Researcher: The target is a HipA-like kinase domain-containing protein from Corynebacterium: MSAENIVSLEAHRRQRERIELAIIGEVAWGTGTKPFLGRASDGKMYWCKRLESDHGREAVVNEVAASIIGDRLGARVRPWNIIYVPEGLRNSMVGAGLQRYRLSGTPLFGSETLHSGTLQQDFEVIPHVTDDSNPNQIPKLIAMWVLCNAQEDLQILVDSADDYALWSIDHGLWFDSAPYPWGFSPIDSPTGVPRIPMLREKIPTRSWNKAIDALDRLDKSLCDVLWDALPPEWGISESEANALINYALSRKDTTGDILKRYRDKQGI

The starting binder is a nanobody, numbered sequentially along its chain: EVKLVESGGGLVQPGGSLRLSCAASGSTVRLLVMGWYRQTPGKQRDLVADIFSNGDAYYGDSVKGRFTISRDNTKNTVYLQMNSLKPEDTAVYYCYGISSYRRSYWGQGTQVTVSS

Computed backbone of the complex, before any changes:
Amino acid sequence: MSAENIVSLEAHRRQRERIELAIIGEVAWGTGTKPFLGRASDGKMYWCKRLESDHGREAVVNEVAASIIGDRLGARVRPWNIIYVPEGLRNSMVGAGLQRYRLSGTPLFGSETLHSGTLQQDFEVIPHVTDDSNPNQIPKLIAMWVLCNAQEDLQILVDSADDYALWSIDHGLWFDSAPYPWGFSPIDSPTGVPRIPMLREKIPTRSWNKAIDALDRLDKSLCDVLWDALPPEWGISESEANALINYALSRKDTTGDILKRYRDKQGI
Amino acid sequence: EVKLVESGGGLVQPGGSLRLSCAASGSTVRLLVMGWYRQTPGKQRDLVADIFSNGDAYYGDSVKGRFTISRDNTKNTVYLQMNSLKPEDTAVYYCYGISSYRRSYWGQGTQVTVSS
């Protein structure tokens, strides 16, 4: 089989392995994106966000970009997928009362549910700092927050069934997009650096160094990763996708300085 | 605070039937999905079935056609009718739910034993 046939066969196989929405549930309360709970063709349950939310297309693009950056850092971001809406579910009514909307048929951003997870939001102090795996994770989460300019409503899941492991979720307003368009505030502006919740406990110096090393390895290859992950139906141009990654990369020096400051004051 | 309380487990012969119930109490919080997982010693919890508040249900492959899930939204209760039970169905069955505030809840489990 030639190289062209192998690549063509793999592309065809990837197309057939698309994850499709199977069951539409109801809308969550307390969010502007009005995510709904759904079951997909892979058998997993997701919180699904649509392109046409009140937060604009930026919200779902931010979710993909933040997740890709977090994954590259080795930060714990909930597993995610692009979820396609089959023809039979297009125009389905989702939700009830004031929370209802019709599903347009554009692909969704899906964040896997965490059955044993407890939502923490608006926290003043970073929780569970010294629990098992969290010392290695918290520096990476801080890096992610600064890189992506996470100005508001930090949300995490705490998994009590897995030694209180922290998982980052709900990145739709990151990248200074509150809610749209992307503002891309410079570092030295009033909205250039996000507020970081208080760290009251010390973290080993080696954990800070691991996050700094992961930060240093981030590069423009993320542009292609993001571009390839975005469904064409979202109508995001390649230059828009690149601008989002370049915004995050432009923040590497400041993020590194912040991590080093924590290491020097909070390391052991 | 939502509490999920299971009932209806027990010992039954192969080919028999059991009906599990799980009531959500202590809250007015709406549960978007309710259902059942089961666990045998040393294994991960497996999805048995769940059902959205609109009645749409999903079944694991090993129980499809034998088990029927239903719910009563006015009582915040989910039911699992288990027919044609096999020894392989022996497990602890856990009630499960997700609220509109994206919180997950688990019951304490009820033992189902299928043996001759």

How does it sit?

Modeller: These structures and outcomes all come from computer prediction, not measurement. CDR1 and CDR2 lie against target strands carrying I23, E26, L37 and R39. CDR3 reaches the target's W29, W47 and D170, while framework residues Y37 and W106 meet target H115.

Researcher: Would S100I, in CDR3, give a firmer hold?

Modeller: No, the predicted hold is about the same. Like serine, isoleucine rests against target W29 and shares a backbone hydrogen bond with it. The starting design remains the working design.

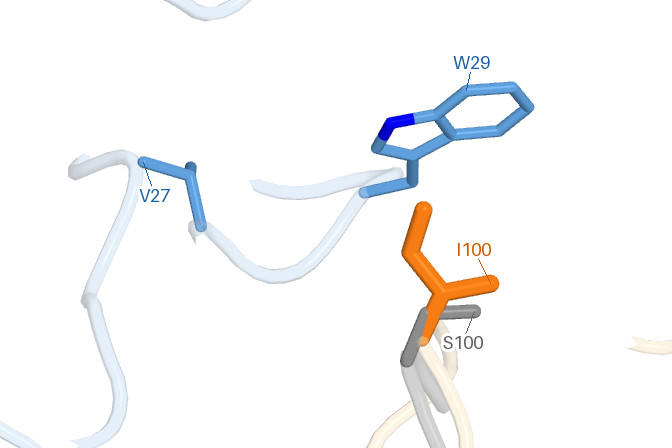
S100I beside target V27 and W29, with the old side chain gray, the new one orange and target residues blue. The close-ups each come from a single predicted structure, whose polar contacts are dashed; a bond that most other predictions lack is treated as absent in the text.

Researcher: What does S100Y do to complex formation?

Modeller: It is predicted to leave it essentially unaffected. Tyrosine keeps both interactions with target W29 and reaches A28, without evident benefit, so serine stays.

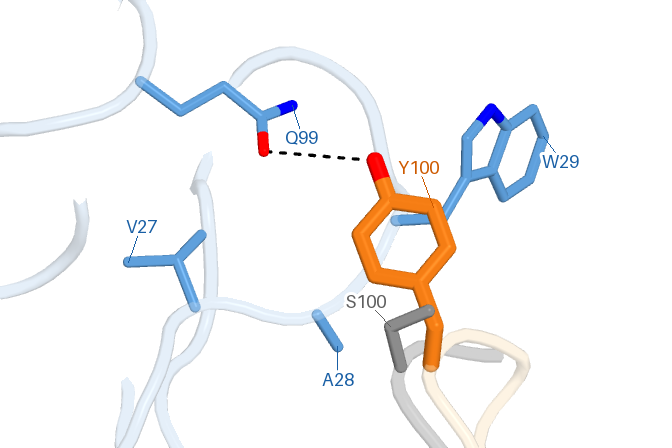
S100Y with target V27, A28, W29 and Q99.

Researcher: Does T28S, in CDR1, tighten or loosen binding?

Modeller: Seemingly neither, in the prediction. The mutation removes a methyl group from a residue with no steady target contact before or after. Threonine stays.

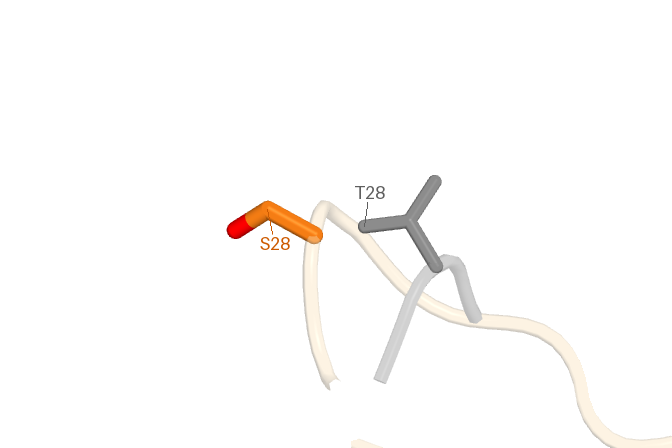
T28S, with no target residue close enough to draw.

Researcher: How would you classify F52R, in CDR2?

Modeller: Strongly affinity-reducing, as modelled. Phenylalanine lies across target I23, I24, G25, L37 and G38. Arginine yields no reliable pose, probably because a flexible, charged chain suits that largely nonpolar patch poorly.

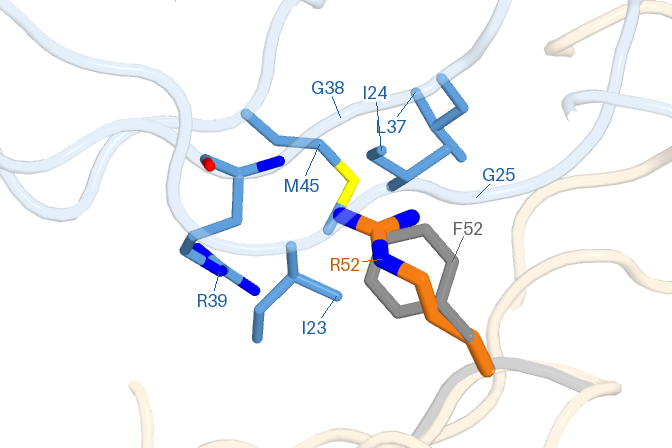
F52R laid onto the earlier design's pose, with target I23, G25, L37 and R39.

Researcher: Weaker or stronger with F52L?

Modeller: Much weaker in the prediction, again without a dependable pose. Leucine is hydrophobic too, which suggests the patch also needs phenylalanine's broad, flat shape.

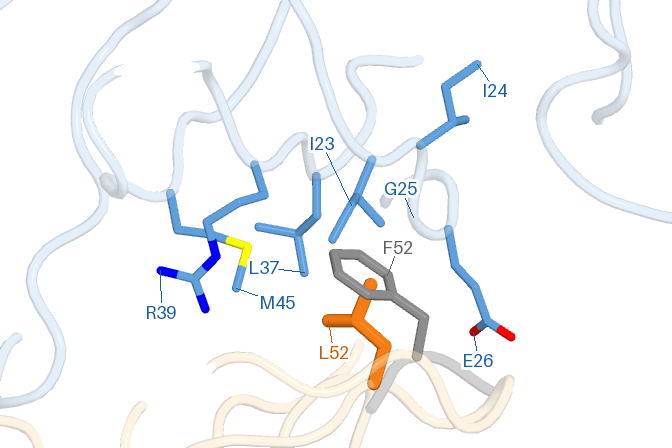
F52L with target I23, G25, L37 and M45.

Researcher: Would R30H, in CDR1, give a firmer hold?

Modeller: Yes, a firmer one is predicted. Arginine's salt bridge with target E26 becomes a hydrogen bond, and histidine also settles against target W29. That ring contact may outweigh the lost charge pairing. This variant becomes the working design.

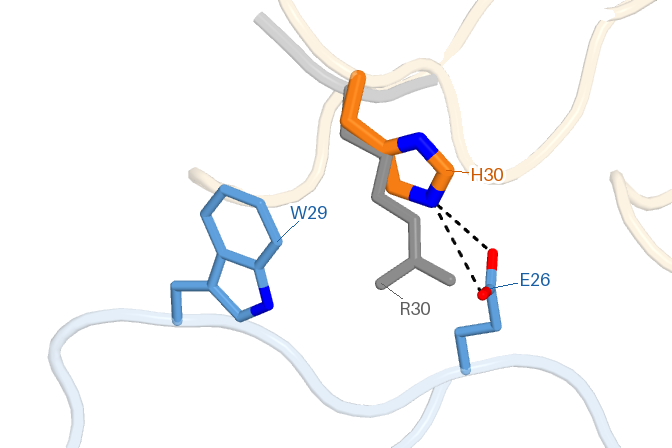
R30H with target E26 and W29.

Researcher: What does F52H do to complex formation?

Modeller: It is predicted to disfavour it heavily. The contacts with target I23, G25, L37 and G38 give way to an uncertain pose. Histidine is flat, but presumably too small and polar here.

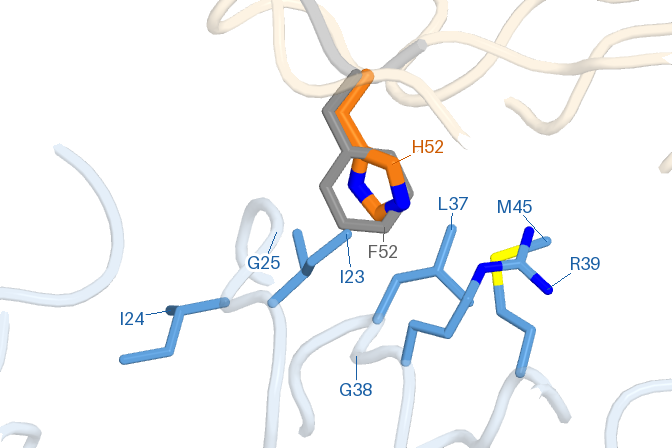
F52H with target I23, G25, L37 and G38.

Researcher: Does D56K, in CDR2, tighten or loosen binding?

Modeller: It tightens it, by the look of the prediction. Both residues touch target I23, and lysine forms no salt bridge. The benefit may be indirect: binder N54 gains hydrogen bonds to target E26 and the I24 backbone, although binder H30 and S104 each lose one. The working design now carries R30H+D56K.

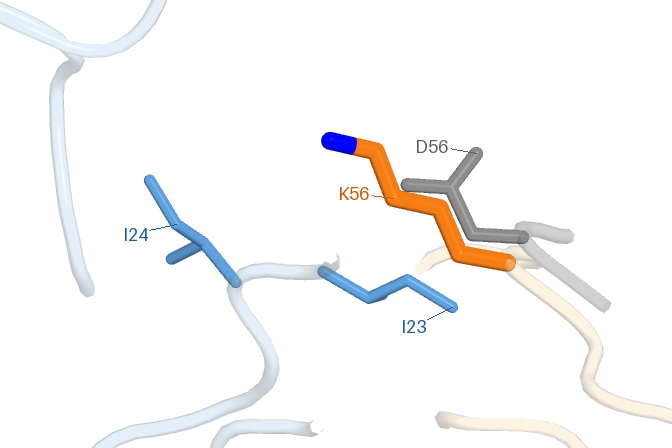
D56K with target I23 and I24.

Researcher: How would you classify Y58E, also in CDR2?

Modeller: Sharply affinity-reducing, by prediction. Tyrosine spans target I23, R39 and G43, whereas glutamate touches only R39, forming no salt bridge despite its charge. The lost coverage probably matters.

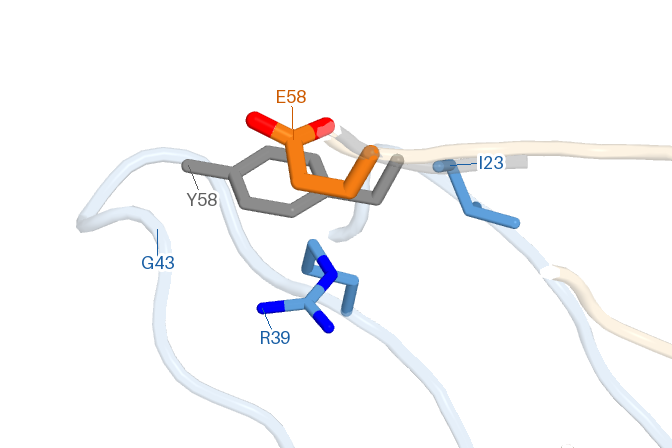
Y58E with target I23, R39 and G43.

Researcher: Weaker or stronger with F52Y?

Modeller: Weaker, as computed. Tyrosine keeps target I23, G25 and L37 but loses M45, which phenylalanine touches in the working design. Binder N54 also loses its bond to target E26. The ring seems to preserve the pose, while the hydroxyl fits poorly.

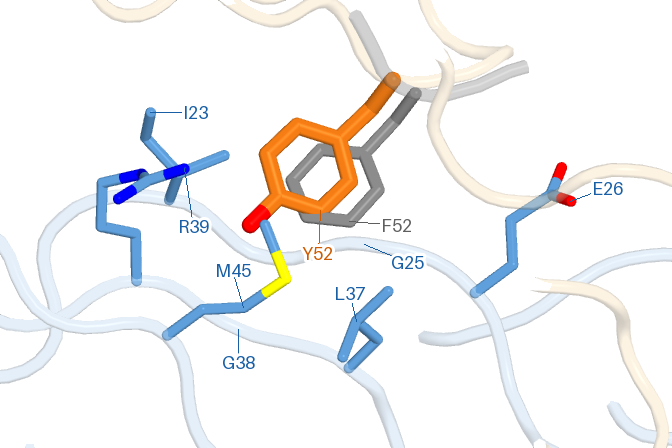
F52Y with target I23, G25, L37 and M45.

Researcher: Would S100L give a firmer hold?

Modeller: No, the expected hold is less firm. The backbone bond to target W29 survives, but both leucine and binder H30 lose their packing against that tryptophan. Isoleucine and tyrosine are tolerated in the starting design, so size alone is an unlikely cause.

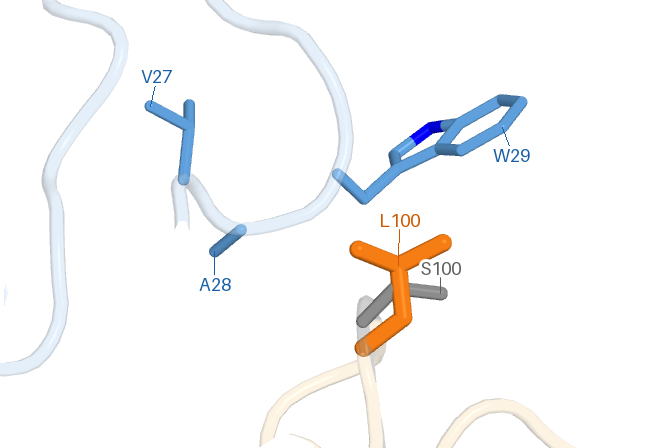
S100L with target V27, A28 and W29.

Researcher: What does L32M, in CDR1, do to complex formation?

Modeller: Little change is predicted. Leucine touches target E26, L37 and W47, and methionine swaps L37 for V27. Nearby contacts shift, but another sizeable hydrophobic chain apparently serves equally well. Leucine stays.

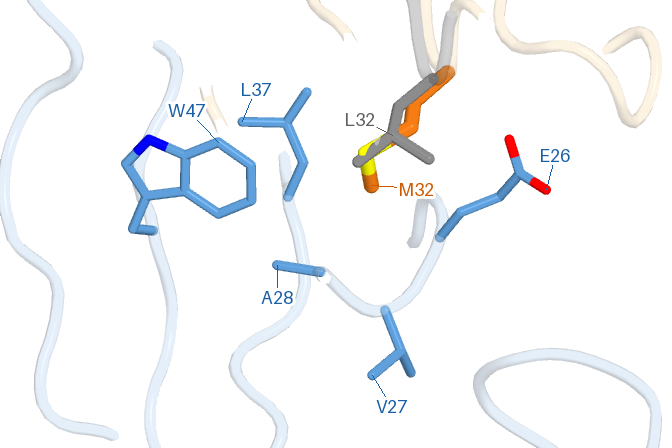
L32M with target E26, V27, L37 and W47.

Researcher: Does Y58S tighten or loosen binding?

Modeller: It loosens it, according to the prediction. Serine hydrogen-bonds to target R39 but leaves I23 and G43 uncovered, and that bond seems insufficient to replace the ring.

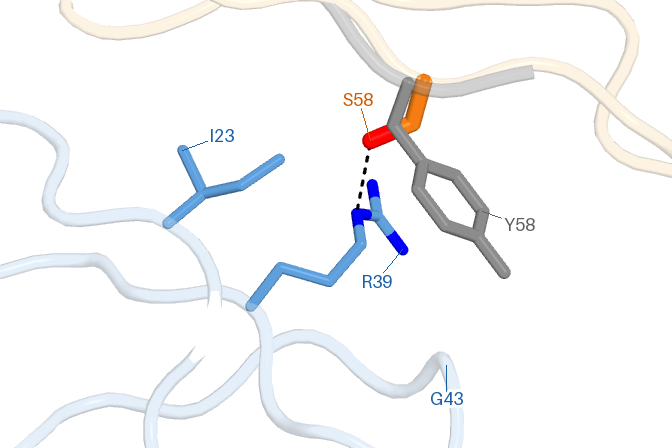
Y58S with target I23, R39 and G43.

Researcher: How would you classify Y58N?

Modeller: Markedly affinity-reducing, as modelled. Asparagine retains only the contact with target R39. Like glutamate, it also costs binder N54 its bond to target E26, which may explain why both fare worse than serine.

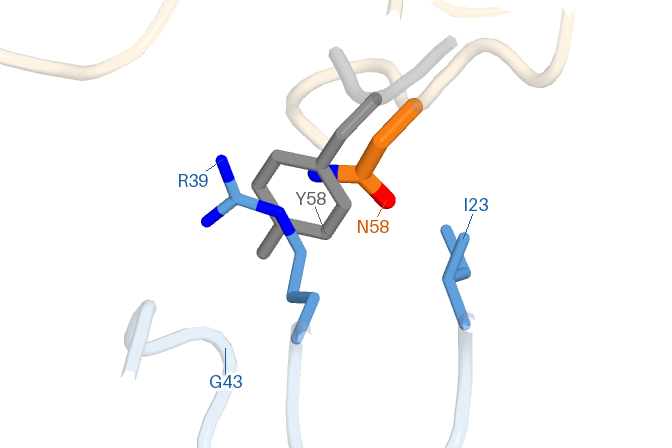
Y58N with target I23, R39 and G43.

Researcher: Weaker or stronger with S99D, in CDR3?

Modeller: Stronger, in the prediction. Neither serine nor aspartate touches the target steadily, so the contacts don't explain the gain. The working design becomes R30H+D56K+S99D.

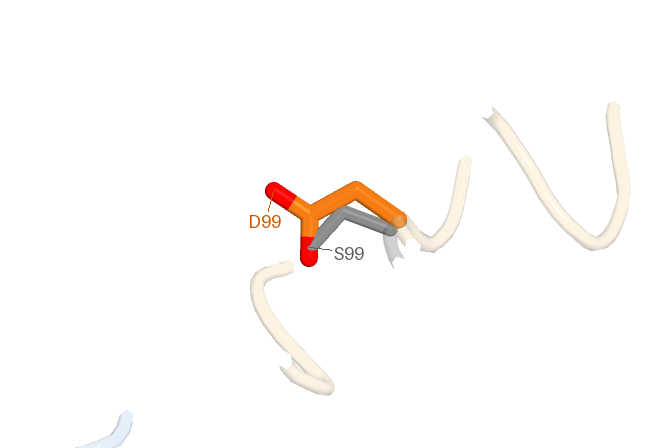
S99D, with no target residue near enough to show.

Researcher: Would L32T give a firmer hold?

Modeller: No, a far looser one is predicted. Threonine hydrogen-bonds to target E26 but reaches neither L37 nor W47. The tolerated methionine keeps W47, so hydrophobic reach toward that residue probably matters.

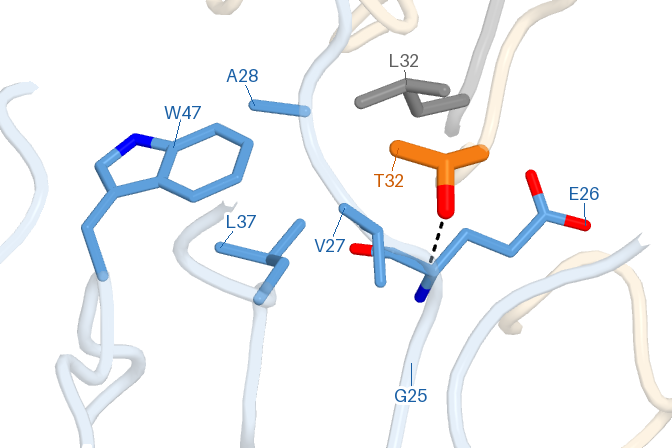
L32T with target E26, L37 and W47.

Researcher: What does Y58R do to complex formation?

Modeller: It is predicted to disfavour it severely. No trustworthy pose replaces tyrosine's contacts with target I23, R39 and G43. Besides losing the ring, the mutation puts a positive charge near R39, which may repel it.

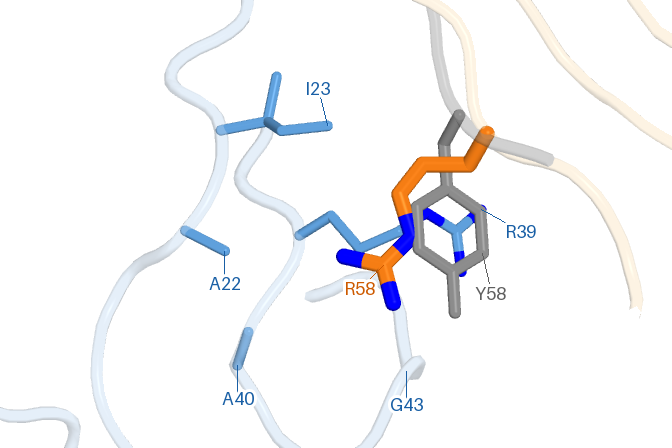
Y58R with target I23, R39 and G43.

Researcher: Which design comes out best overall?

Modeller: R30H+D56K+S99D, with a confidently modelled interface and far better predicted binding than the start: EVKLVESGGGLVQPGGSLRLSCAASGSTVHLLVMGWYRQTPGKQRDLVADIFSNGKAYYGDSVKGRFTISRDNTKNTVYLQMNSLKPEDTAVYYCYGIDSYRRSYWGQGTQVTVSS

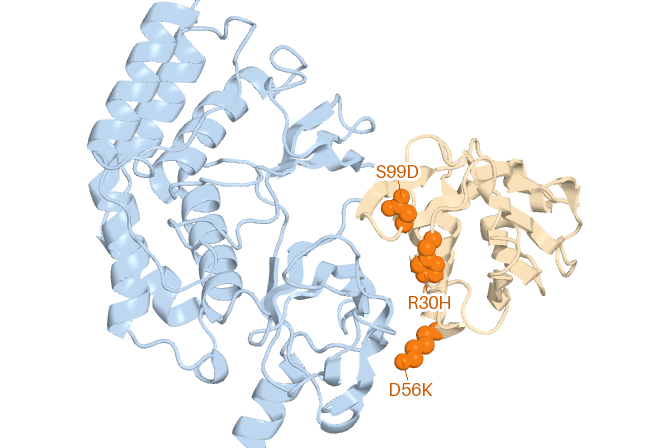
The whole final complex, with the target pale blue, the binder pale orange and side chains that differ from the start as orange spheres.

Researcher: What does this target want from a binder?

Modeller: The predictions favor broad, mostly nonpolar coverage of its strands. That means phenylalanine at binder position 52, over target I23, G25, L37 and M45, tyrosine at 58, spanning target I23, R39 and G43, and leucine or methionine at 32, reaching target W47.

Around that core, they favor histidine at binder position 30, against target W29, lysine at 56 and, for unclear reasons, aspartate at 99. Serine suffices at 100. The binder's salt bridges, D50 to target R39 and R102 to target D170, persist along with the framework contacts to target H115, though no variant tests them.

The changes to avoid are leucine at 100, even close substitutes for F52, and trading the packing at 32 or 58 for a small polar side chain, or at 58 for a charged one. At those two positions, a new hydrogen bond is not predicted to make up for the lost coverage.